# Fitting a nanobody to a helical face of acylphosphatase

A protein surface that mixes small hydrophobic side chains with long charged ones poses an awkward chemical problem. A binder has to cover the nonpolar part closely enough to exclude water, without burying a neighboring charge that it cannot satisfy. The site here, on an acylphosphatase from Alphaproteobacteria, was of that kind: a largely helical face of alanines and leucines, bordered by glutamates and arginines.

Target sequence: MKARHLLISGRVQGVGYRDWLVRTAGAEGLAGWVRNRADGRVEALLAGPEPAVAAVLLACRRGPPAARVSNIEESFAEAPTEPGFHRLPTV

The starting binder was a 125-residue nanobody: EVQLQASGGGFVQPGGSLRLSCAASGYTSSIYAIGWFRQAPGKEREFVSAIALGRLAYTYYADSVKGRFTISRDNSKNTVYLQMNSLRAEDTATYYCAPLDVSSSTGQPADYDYWGQGTQVTVSS

Here is the predicted structure of the unmutated complex.
Amino acid sequence: MKARHLLISGRVQGVGYRDWLVRTAGAEGLAGWVRNRADGRVEALLAGPEPAVAAVLLACRRGPPAARVSNIEESFAEAPTEPGFHRLPTV
Amino acid sequence: EVQLQASGGGFVQPGGSLRLSCAASGYTSSIYAIGWFRQAPGKEREFVSAIALGRLAYTYYADSVKGRFTISRDNSKNTVYLQMNSLRAEDTATYYCAPLDVSSSTGQPADYDYWGQGTQVTVSS
Repeated sequence: MKARHLLISGRVQGVGYRDWLVRTAGAEGLAGWVRNRADGRVEALLAGPEPAVAAVLLACRRGPPAARVSNIEESFAEAPTEPGFHRLPTV
Repeated sequence: EVQLQASGGGFVQPGGSLRLSCAASGYTSSIYAIGWFRQAPGKEREFVSAIALGRLAYTYYADSVKGRFTISRDNSKNTVYLQMNSLRAEDTATYYCAPLDVSSSTGQPADYDYWGQGTQVTVSS
């Protein structure tokens, strides 16, 4: 099962984005993770069935209410090694 | 192969309402989101709204229509709807529905060959 790697730009840190994505991706049963990056972007890895990944990608366009997403870079990546969907430390 | 047909347009006064329908035929299992787009004469096609077709119906709206338009779906009828309220003259356009490329930063349609003729919405006093 392929994973999707996202780099999310805009007003996306300090707005509850990571906790929102943990809940949203968790509700869809996805595995992966989300973290802040020092450059101001939010980074995520989403793994799961294509319909669920696509749904969460659409949700990421909006994000939590205070977010203003300007861009999402998407690419394929290796599946995560851990089950579940987690926050990771800022890099 | 999947085909999406928009319908329900018409002539309406400013402040009025219309409900557009987007009916899907063919194999819909490969489409994960449907978007509404519109194009006025002499202007580029613009994104209006989108809805996910999976278990949860996540939605997204262009800023110009937030609070006035509502996208919804009826999976039993393979149909997506756009309820347009508080219509304004600037909403006048041909409206189209298409699969959405959810990885696109600008809400672009997927690589889709079956746009159809769309449905005309005209808002005029």

Residues are numbered sequentially along each chain, with no antibody numbering scheme. All structures and binding changes were computed, and none was measured at the bench. Each mutant was built on, and compared with, the best design so far, the incumbent. The first incumbent was the starting nanobody, which the modelling could not place on the target with confidence.

## 1. Position 52

Taken on its own, phenylalanine in place of the binder's Ala52 appeared to disfavor predicted binding. Neither version of this CDR2 residue gave a reliable pose, so there were no contacts to explain the decline. The alanine stayed.

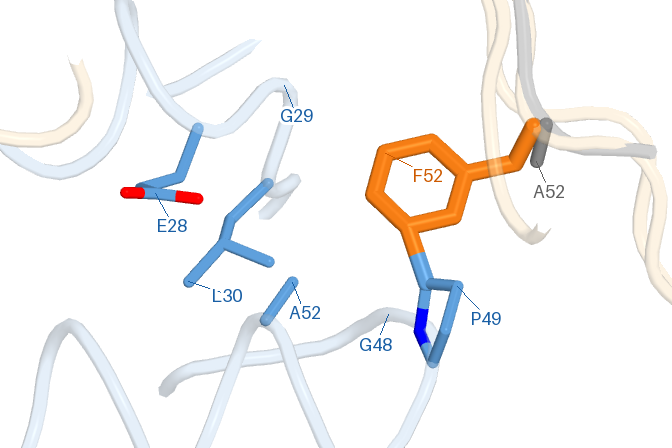
Phenylalanine in place of Ala52, with the old binder laid onto the new pose near target Glu28, Leu30 and Pro49; the old side chain is gray, the new one orange and the target's residues blue. Here and below, any dashes link polar atoms that lie close in one sampled model; a bond that most other predictions lack is treated as absent in the text.

## 2. Position 55

With methionine in place of Arg55, also in CDR2, the binder was expected to bind less avidly. The swap removed a positive charge while keeping a long, flexible side chain. Both poses were uncertain, leaving no structural explanation, and the arginine was retained.

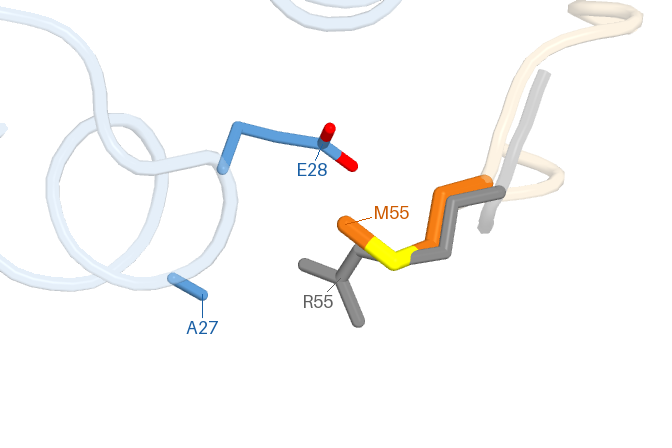
Methionine in place of Arg55, with target Ala27 and Glu28.

## 3. Position 107

Incorporating leucine in place of Gly107, in CDR3, was predicted to boost affinity. The complex now had a credible pose, with the new leucine resting against the target's Arg61. Arginine carries a hydrocarbon stem beneath its charged tip, and leucine can pack there as glycine cannot. Losing a glycine may also have steadied the loop. This mutant became the incumbent.

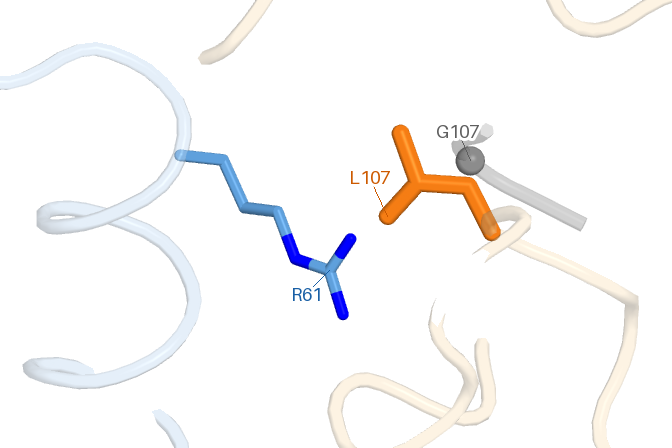
Leucine in place of Gly107, with target Arg61.

## 4. Position 52

Applied to this binder, leucine in place of Ala52 was predicted to be severely detrimental. In the incumbent, the alanine sat against the target's Ala55, whereas the mutant had no dependable pose. Two alanines in contact imply closely approaching backbones, so a larger side chain probably had nowhere to go. The swap was discarded.

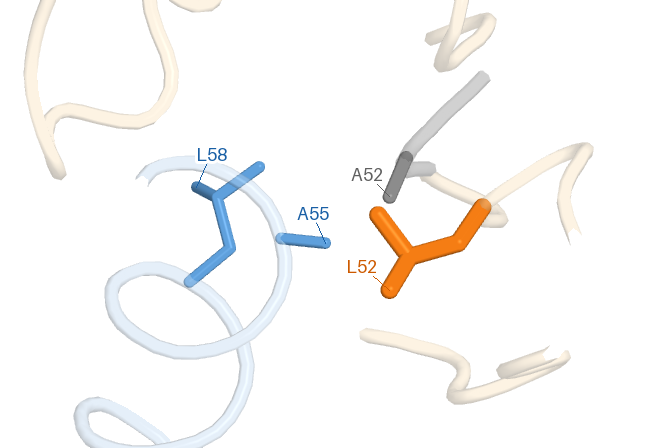
Leucine in place of Ala52, with target Ala55 and Leu58.

## 5. Position 58

Once isoleucine was introduced in place of Tyr58, the nanobody became a much weaker binder in the model. This CDR2 tyrosine had lain across the target's Thr24, Glu28, Ala55 and Ala59 and had hydrogen-bonded to Glu28. Isoleucine offers neither a broad ring nor a polar tip, which plausibly explains why the pose became uncertain. The tyrosine stayed.

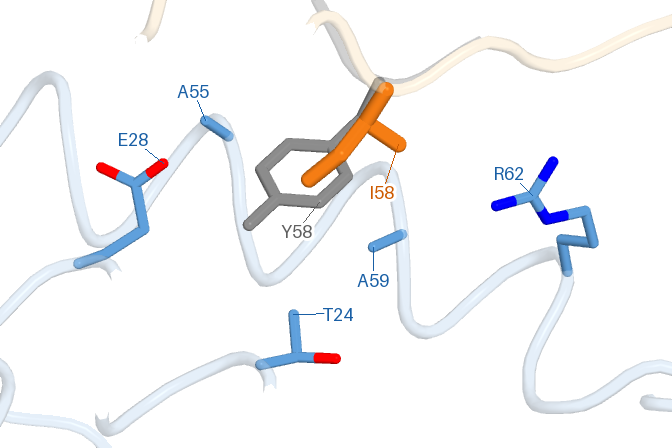
Isoleucine in place of Tyr58, with target Thr24, Glu28, Ala55, Ala59 and Arg62.

## 6. Positions 50, 58 and 104

For leucine in place of Ala50, tryptophan in place of Tyr58 and histidine in place of Ser104, the computed change in binding was a steep decrease. Besides the tyrosine's contacts, the incumbent had Ala50 against the target's Leu58 and a backbone hydrogen bond from Ser104 to the target's Arg61. The mutant could not be placed reliably. All three swaps added bulk, so crowding seemed likely, but none could be singled out and none was kept.

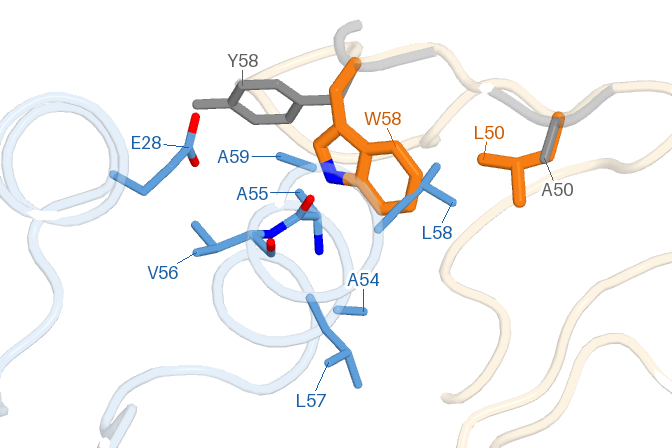
Tryptophan in place of Tyr58 and leucine in place of Ala50, laid onto the earlier pose beside target Glu28, Ala55, Leu58 and Ala59.

## 7. Positions 100, 106 and 107

Taken together, phenylalanine in place of Leu100, serine in place of Thr106 and aspartate in place of Leu107 appeared to disfavor predicted binding strongly. Leu100 had only grazed the target's Leu58, and Thr106 its Arg61, while Leu107 had packed against that arginine. An aspartate might have paired with the charge, but could not replace the nonpolar contact. No convincing pose remained to show which swap mattered, and the incumbent stood.

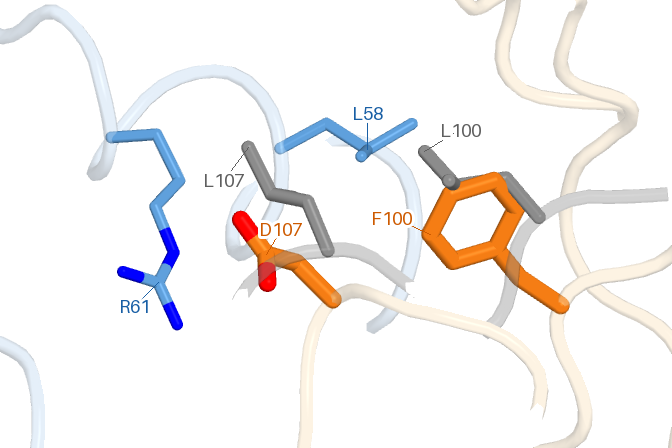
Aspartate in place of Leu107 and phenylalanine in place of Leu100, with target Leu58 and Arg61.

## 8. Positions 52, 55 and 102

With arginine in place of Ala52, tyrosine in place of Arg55 and tryptophan in place of Val102, the binder was expected to bind far less avidly. The original Arg55 had formed a salt bridge with the target's Glu28 and a hydrogen bond to its Ala27 backbone. Val102 had fitted against the target's Ala54 and Leu57, and Ala52 against its Ala55. Removing a charge pair while enlarging two packed residues offered several possible reasons for the loss of a defined pose. The mutant was dropped.

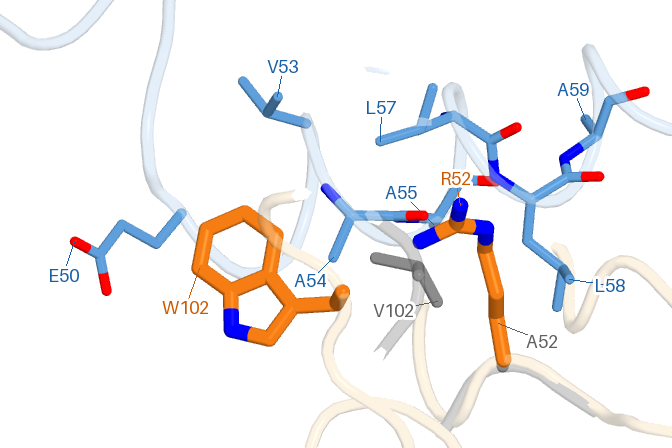
Tryptophan in place of Val102 and arginine in place of Ala52, laid onto the earlier pose beside target Ala54, Ala55, Leu57 and Leu58.

## 9. Position 33

Incorporating valine in place of Ala33, in CDR1, was predicted to raise affinity. The alanine had scarcely reached the target's Leu58, whereas valine packed against both Leu58 and Ala54. Its two extra methyl groups apparently filled spare room over the hydrophobic face of the helix. This mutant took over as the incumbent.

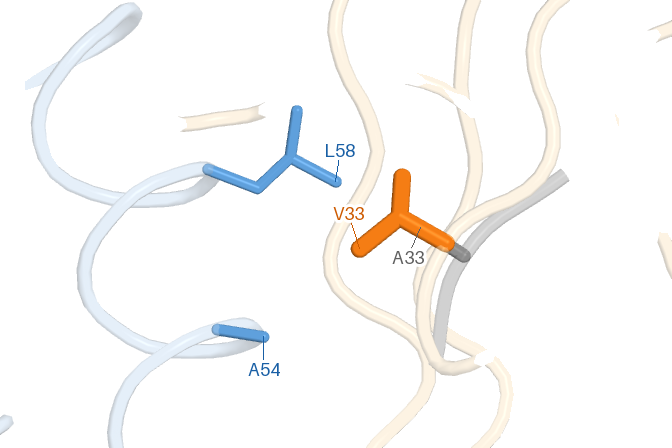
Valine in place of Ala33, with target Ala54 and Leu58.

## 10. Position 103

Applied to the new incumbent, tyrosine in place of Ser103 was predicted to be highly beneficial. The serine had contacted the target's Glu74. The tyrosine kept that contact and added Arg4 and Leu57, spanning from the helix to the adjacent strands. An aromatic ring with a polar tip seemed well suited to a patch where a leucine meets charged side chains. The binder's Tyr32 lost a hydrogen bond to the target's Glu50, evidently an affordable price, and the swap was carried forward.

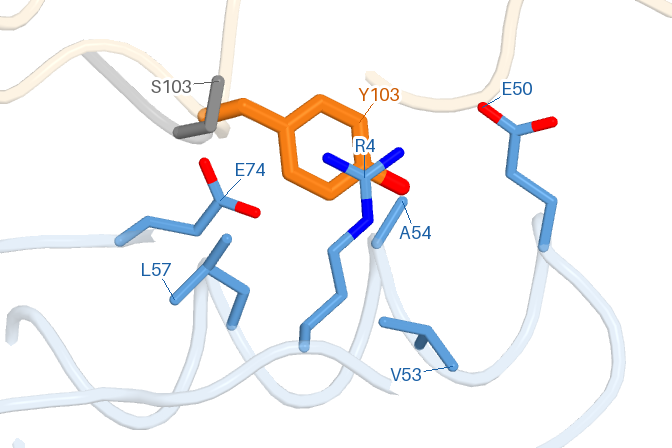
Tyrosine in place of Ser103, with target Arg4, Glu50, Leu57 and Glu74.

## 11. Positions 32, 52 and 104

Once asparagine in place of Tyr32, tryptophan in place of Ala52 and tryptophan in place of Ser104 were introduced, modelled binding became much weaker. Tyr32 had covered the target's Glu50, Pro51 and Ala54, Ala52 had met its Ala55, and the Ser104 backbone had bonded to its Arg61. The mutant had no trustworthy pose and was set aside. The result agreed with a lack of room at position 52, though either other swap could have contributed.

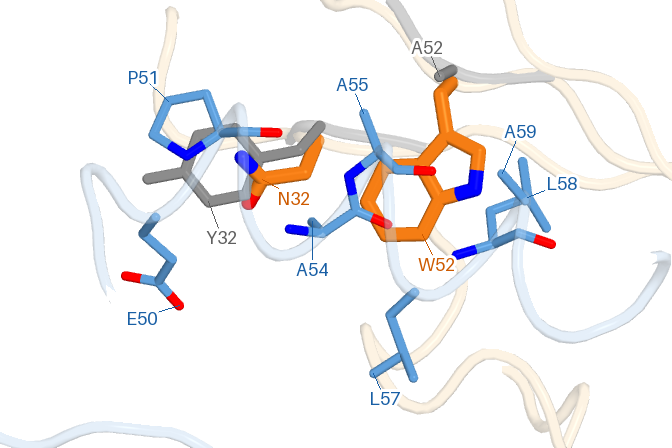
Asparagine in place of Tyr32 and tryptophan in place of Ala52, laid onto the earlier pose beside target Glu50, Pro51, Ala54 and Ala55.

## 12. Positions 100, 106 and 108

For phenylalanine in place of Leu100, serine in place of Thr106 and arginine in place of Gln108, the computed change in binding was an increase. Phenylalanine packed against the target's Leu58, which the leucine had merely brushed. Ser106 lightly touched the target's Arg61, while Thr106 in this incumbent, and both residues at 108, made no stable contact. The ring was the likeliest contributor, although it was not isolated here, and all three swaps entered the incumbent.

Two of them had also appeared in mutant 7. That cast suspicion on its Asp107, with the caveat that the surrounding sequence had since changed.

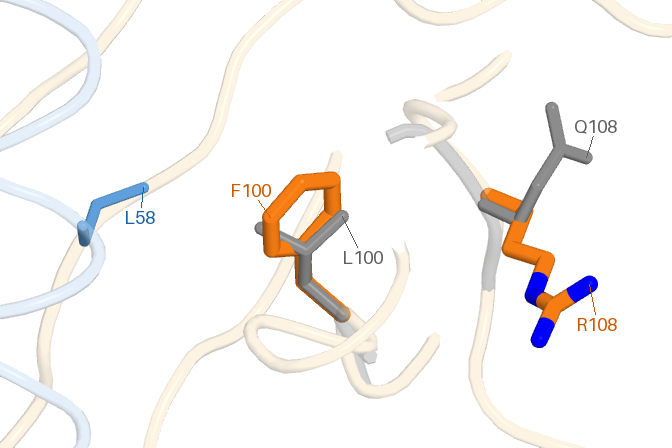
Phenylalanine in place of Leu100 and arginine in place of Gln108, with target Leu58.

## 13. Position 103

On its own, lysine in place of Tyr103 appeared to disfavor predicted binding sharply. Lysine might have formed a salt bridge with the target's Glu74, but it only skimmed that residue and lost the tyrosine's packing on Arg4 and Leu57. Its charge may also have been unwelcome near Arg4. The tyrosine was retained.

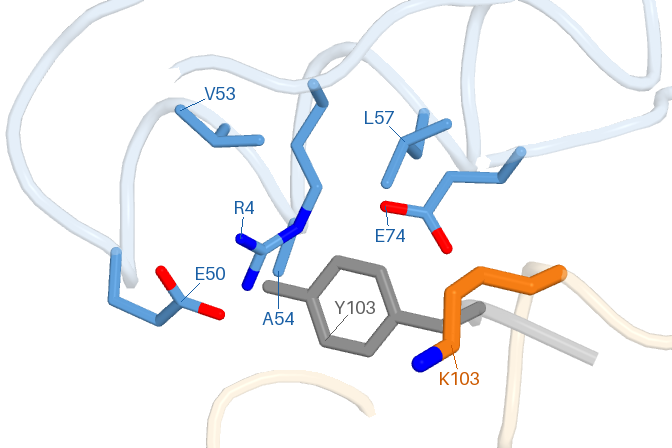
Lysine in place of Tyr103, with target Arg4, Leu57 and Glu74.

## 14. Positions 50, 58 and 105

With aspartate in place of Ala50, serine in place of Tyr58 and glycine in place of Ser105, the binder was expected to bind much less avidly. Asp50 still met the target's Leu58 and gained a salt bridge to Arg61. Ser58 bonded to the backbone of the target's Ala55 and touched Leu58 and Ala59, but lacked the tyrosine's contacts with Thr24 and Glu28. Gly105 gave up the serine's faint contacts with the target's Arg61, Asn71 and Ile72.

Elsewhere, the binder's Leu56 gained packing on the target's Glu28, Ala55 and Val56. However, Val33 lost the target's Ala54, Phe100 lost its Leu58, and Asp63 lost a salt bridge to its Arg68. The new interactions apparently could not pay for this rearrangement, and the incumbent stood.

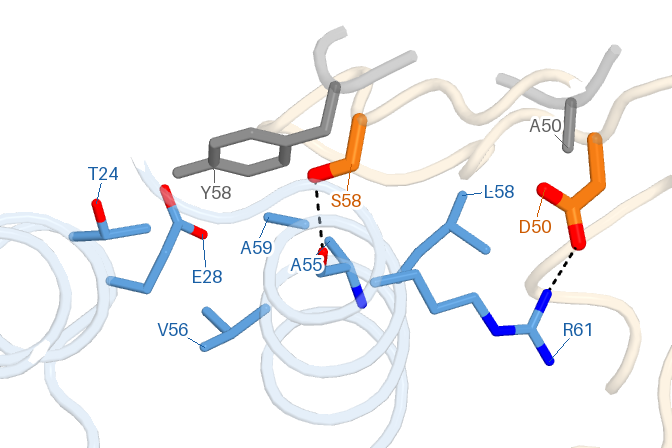
Serine in place of Tyr58 and aspartate in place of Ala50, with target Thr24, Glu28, Ala55, Leu58 and Arg61.

## 15. Position 104

Incorporating arginine in place of Ser104 was predicted to reduce affinity. The backbone hydrogen bond to the target's Arg61 survived, and the longer side chain added no contact. The binder's Val102 gained contacts with the target's Leu58 and Arg61, while Val33 lost its Ala54. Repulsion between the arginines was possible, but the contacts did not clearly explain the result. The serine stayed.

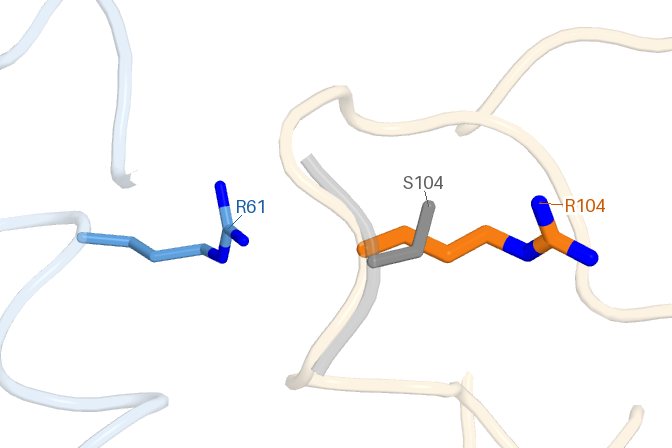
Arginine in place of Ser104, with target Arg61.

## 16. Position 103

Applied to the incumbent, serine in place of Tyr103, a return to the starting residue, was predicted to be detrimental. The serine hydrogen-bonded to the target's Arg4, and the binder's Tyr32 recovered its bond to the target's Glu50. These gains apparently did not match the ring's packing across Arg4, Leu57 and Glu74, so the tyrosine remained.

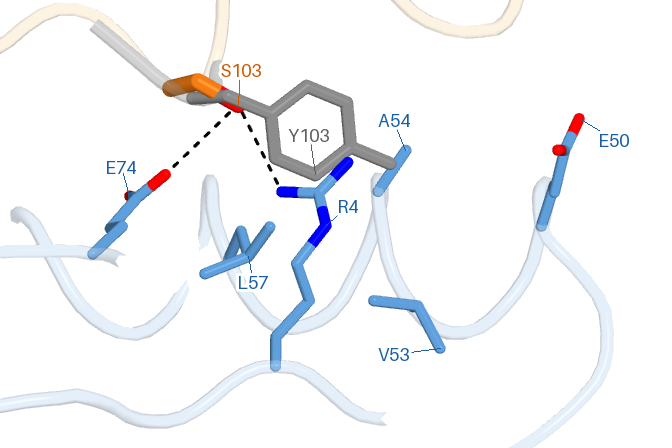
Serine in place of Tyr103, with target Arg4, Glu50, Leu57 and Glu74.

## 17. Positions 58, 102 and 103

Once glutamate in place of Tyr58, methionine in place of Val102 and arginine in place of Tyr103 were introduced, the nanobody became a far weaker binder in the model. Glu58 kept the target's Ala55 and Ala59 and formed a salt bridge with Arg62, but lost Thr24 and Glu28. Met102 added the target's Leu58 to the valine's contacts, while Arg103, like lysine before it, only grazed Glu74. The binder's Leu56 and Thr59 picked up contacts with the target's Glu28 and Arg62, respectively. Losing both tyrosines probably outweighed these additions, leaving the methionine's own effect unknown. None of the swaps was kept.

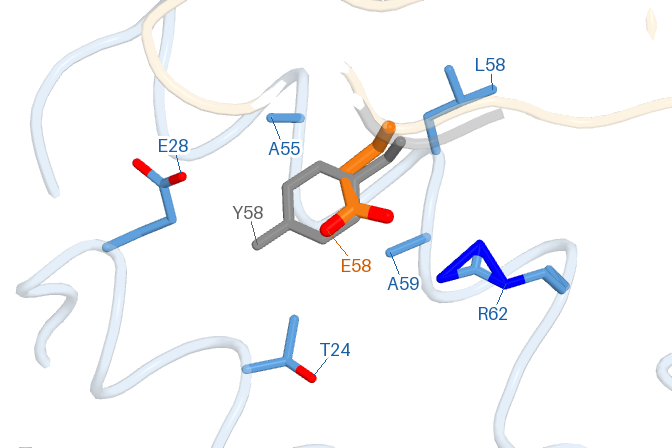
Glutamate in place of Tyr58, with target Thr24, Glu28, Ala55, Ala59 and Arg62.

## 18. Position 100

For threonine in place of Phe100, the computed change in binding was a decrease. The shorter side chain made no lasting contact where the ring had covered the target's Leu58. The binder's Val102 gained contacts with the target's Leu58 and Arg61, and Tyr103 bonded to its Glu50, while Val33 lost its Ala54. This single swap supported the inference that the ring's reach was useful, and the phenylalanine stayed.

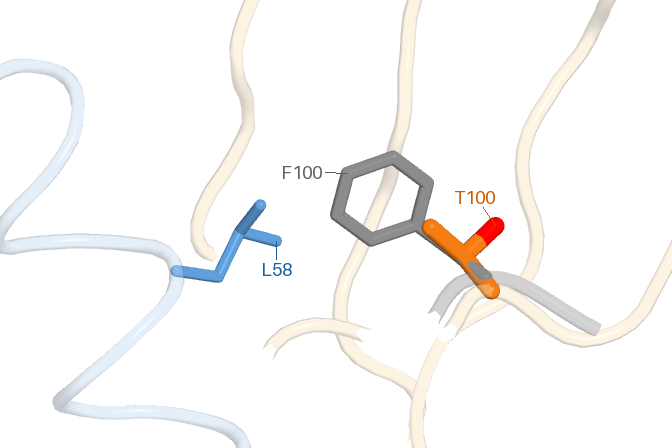
Threonine in place of Phe100, with target Leu58.

## The resulting design

The best design overall was mutant 12, carrying Val33, Phe100, Tyr103, Ser106, Leu107 and Arg108. Its predicted binding was far better than that of the starting nanobody, and its interface was modelled with confidence.

Final sequence: EVQLQASGGGFVQPGGSLRLSCAASGYTSSIYVIGWFRQAPGKEREFVSAIALGRLAYTYYADSVKGRFTISRDNSKNTVYLQMNSLRAEDTATYYCAPFDVYSSSLRPADYDYWGQGTQVTVSS

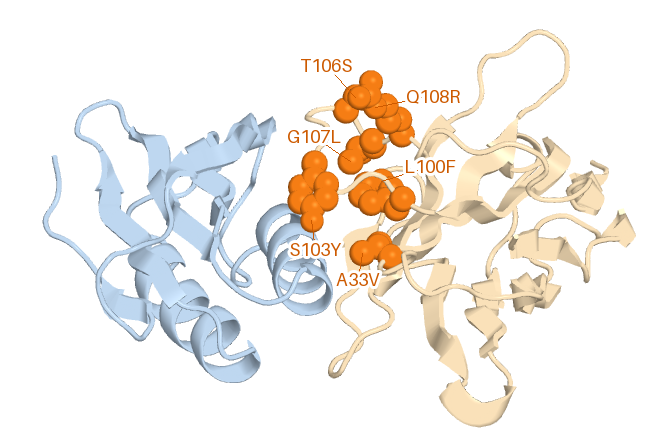
The whole final complex, with the target in pale blue, the binder in pale orange and the side chains that differ from the start as orange spheres.

## What this target wants from a binder

The predictions favored close nonpolar coverage of the target helix bearing Ala54, Ala55, Leu57 and Leu58. The binder supplied it through alanines at 50 and 52, valines at 33 and 102, and Phe100. Added size appeared to help where a side chain fell short, as at 33 and probably 100, whereas every mutant that enlarged Ala52 fared worse.

Around that core, the predictions favored tyrosines: the binder's Tyr58 beside the target's Thr24 and Glu28, and Tyr103 across its Arg4, Leu57 and Glu74. The target's Arg61 was well served by packing from Leu107 and a backbone hydrogen bond from Ser104. The binder's Tyr32 and framework Tyr60 added packing, while its Arg55 and Asp63 formed salt bridges to the target's Glu28 and Arg68. Of those four, only Arg55 was swapped alone.

The predictions argued against bulk at position 52, arginine at 104, and trading the tyrosines at 58 or 103 for small or charged residues. No mutant that gave up one of those rings came out ahead, even when it gained a salt bridge or hydrogen bond in exchange.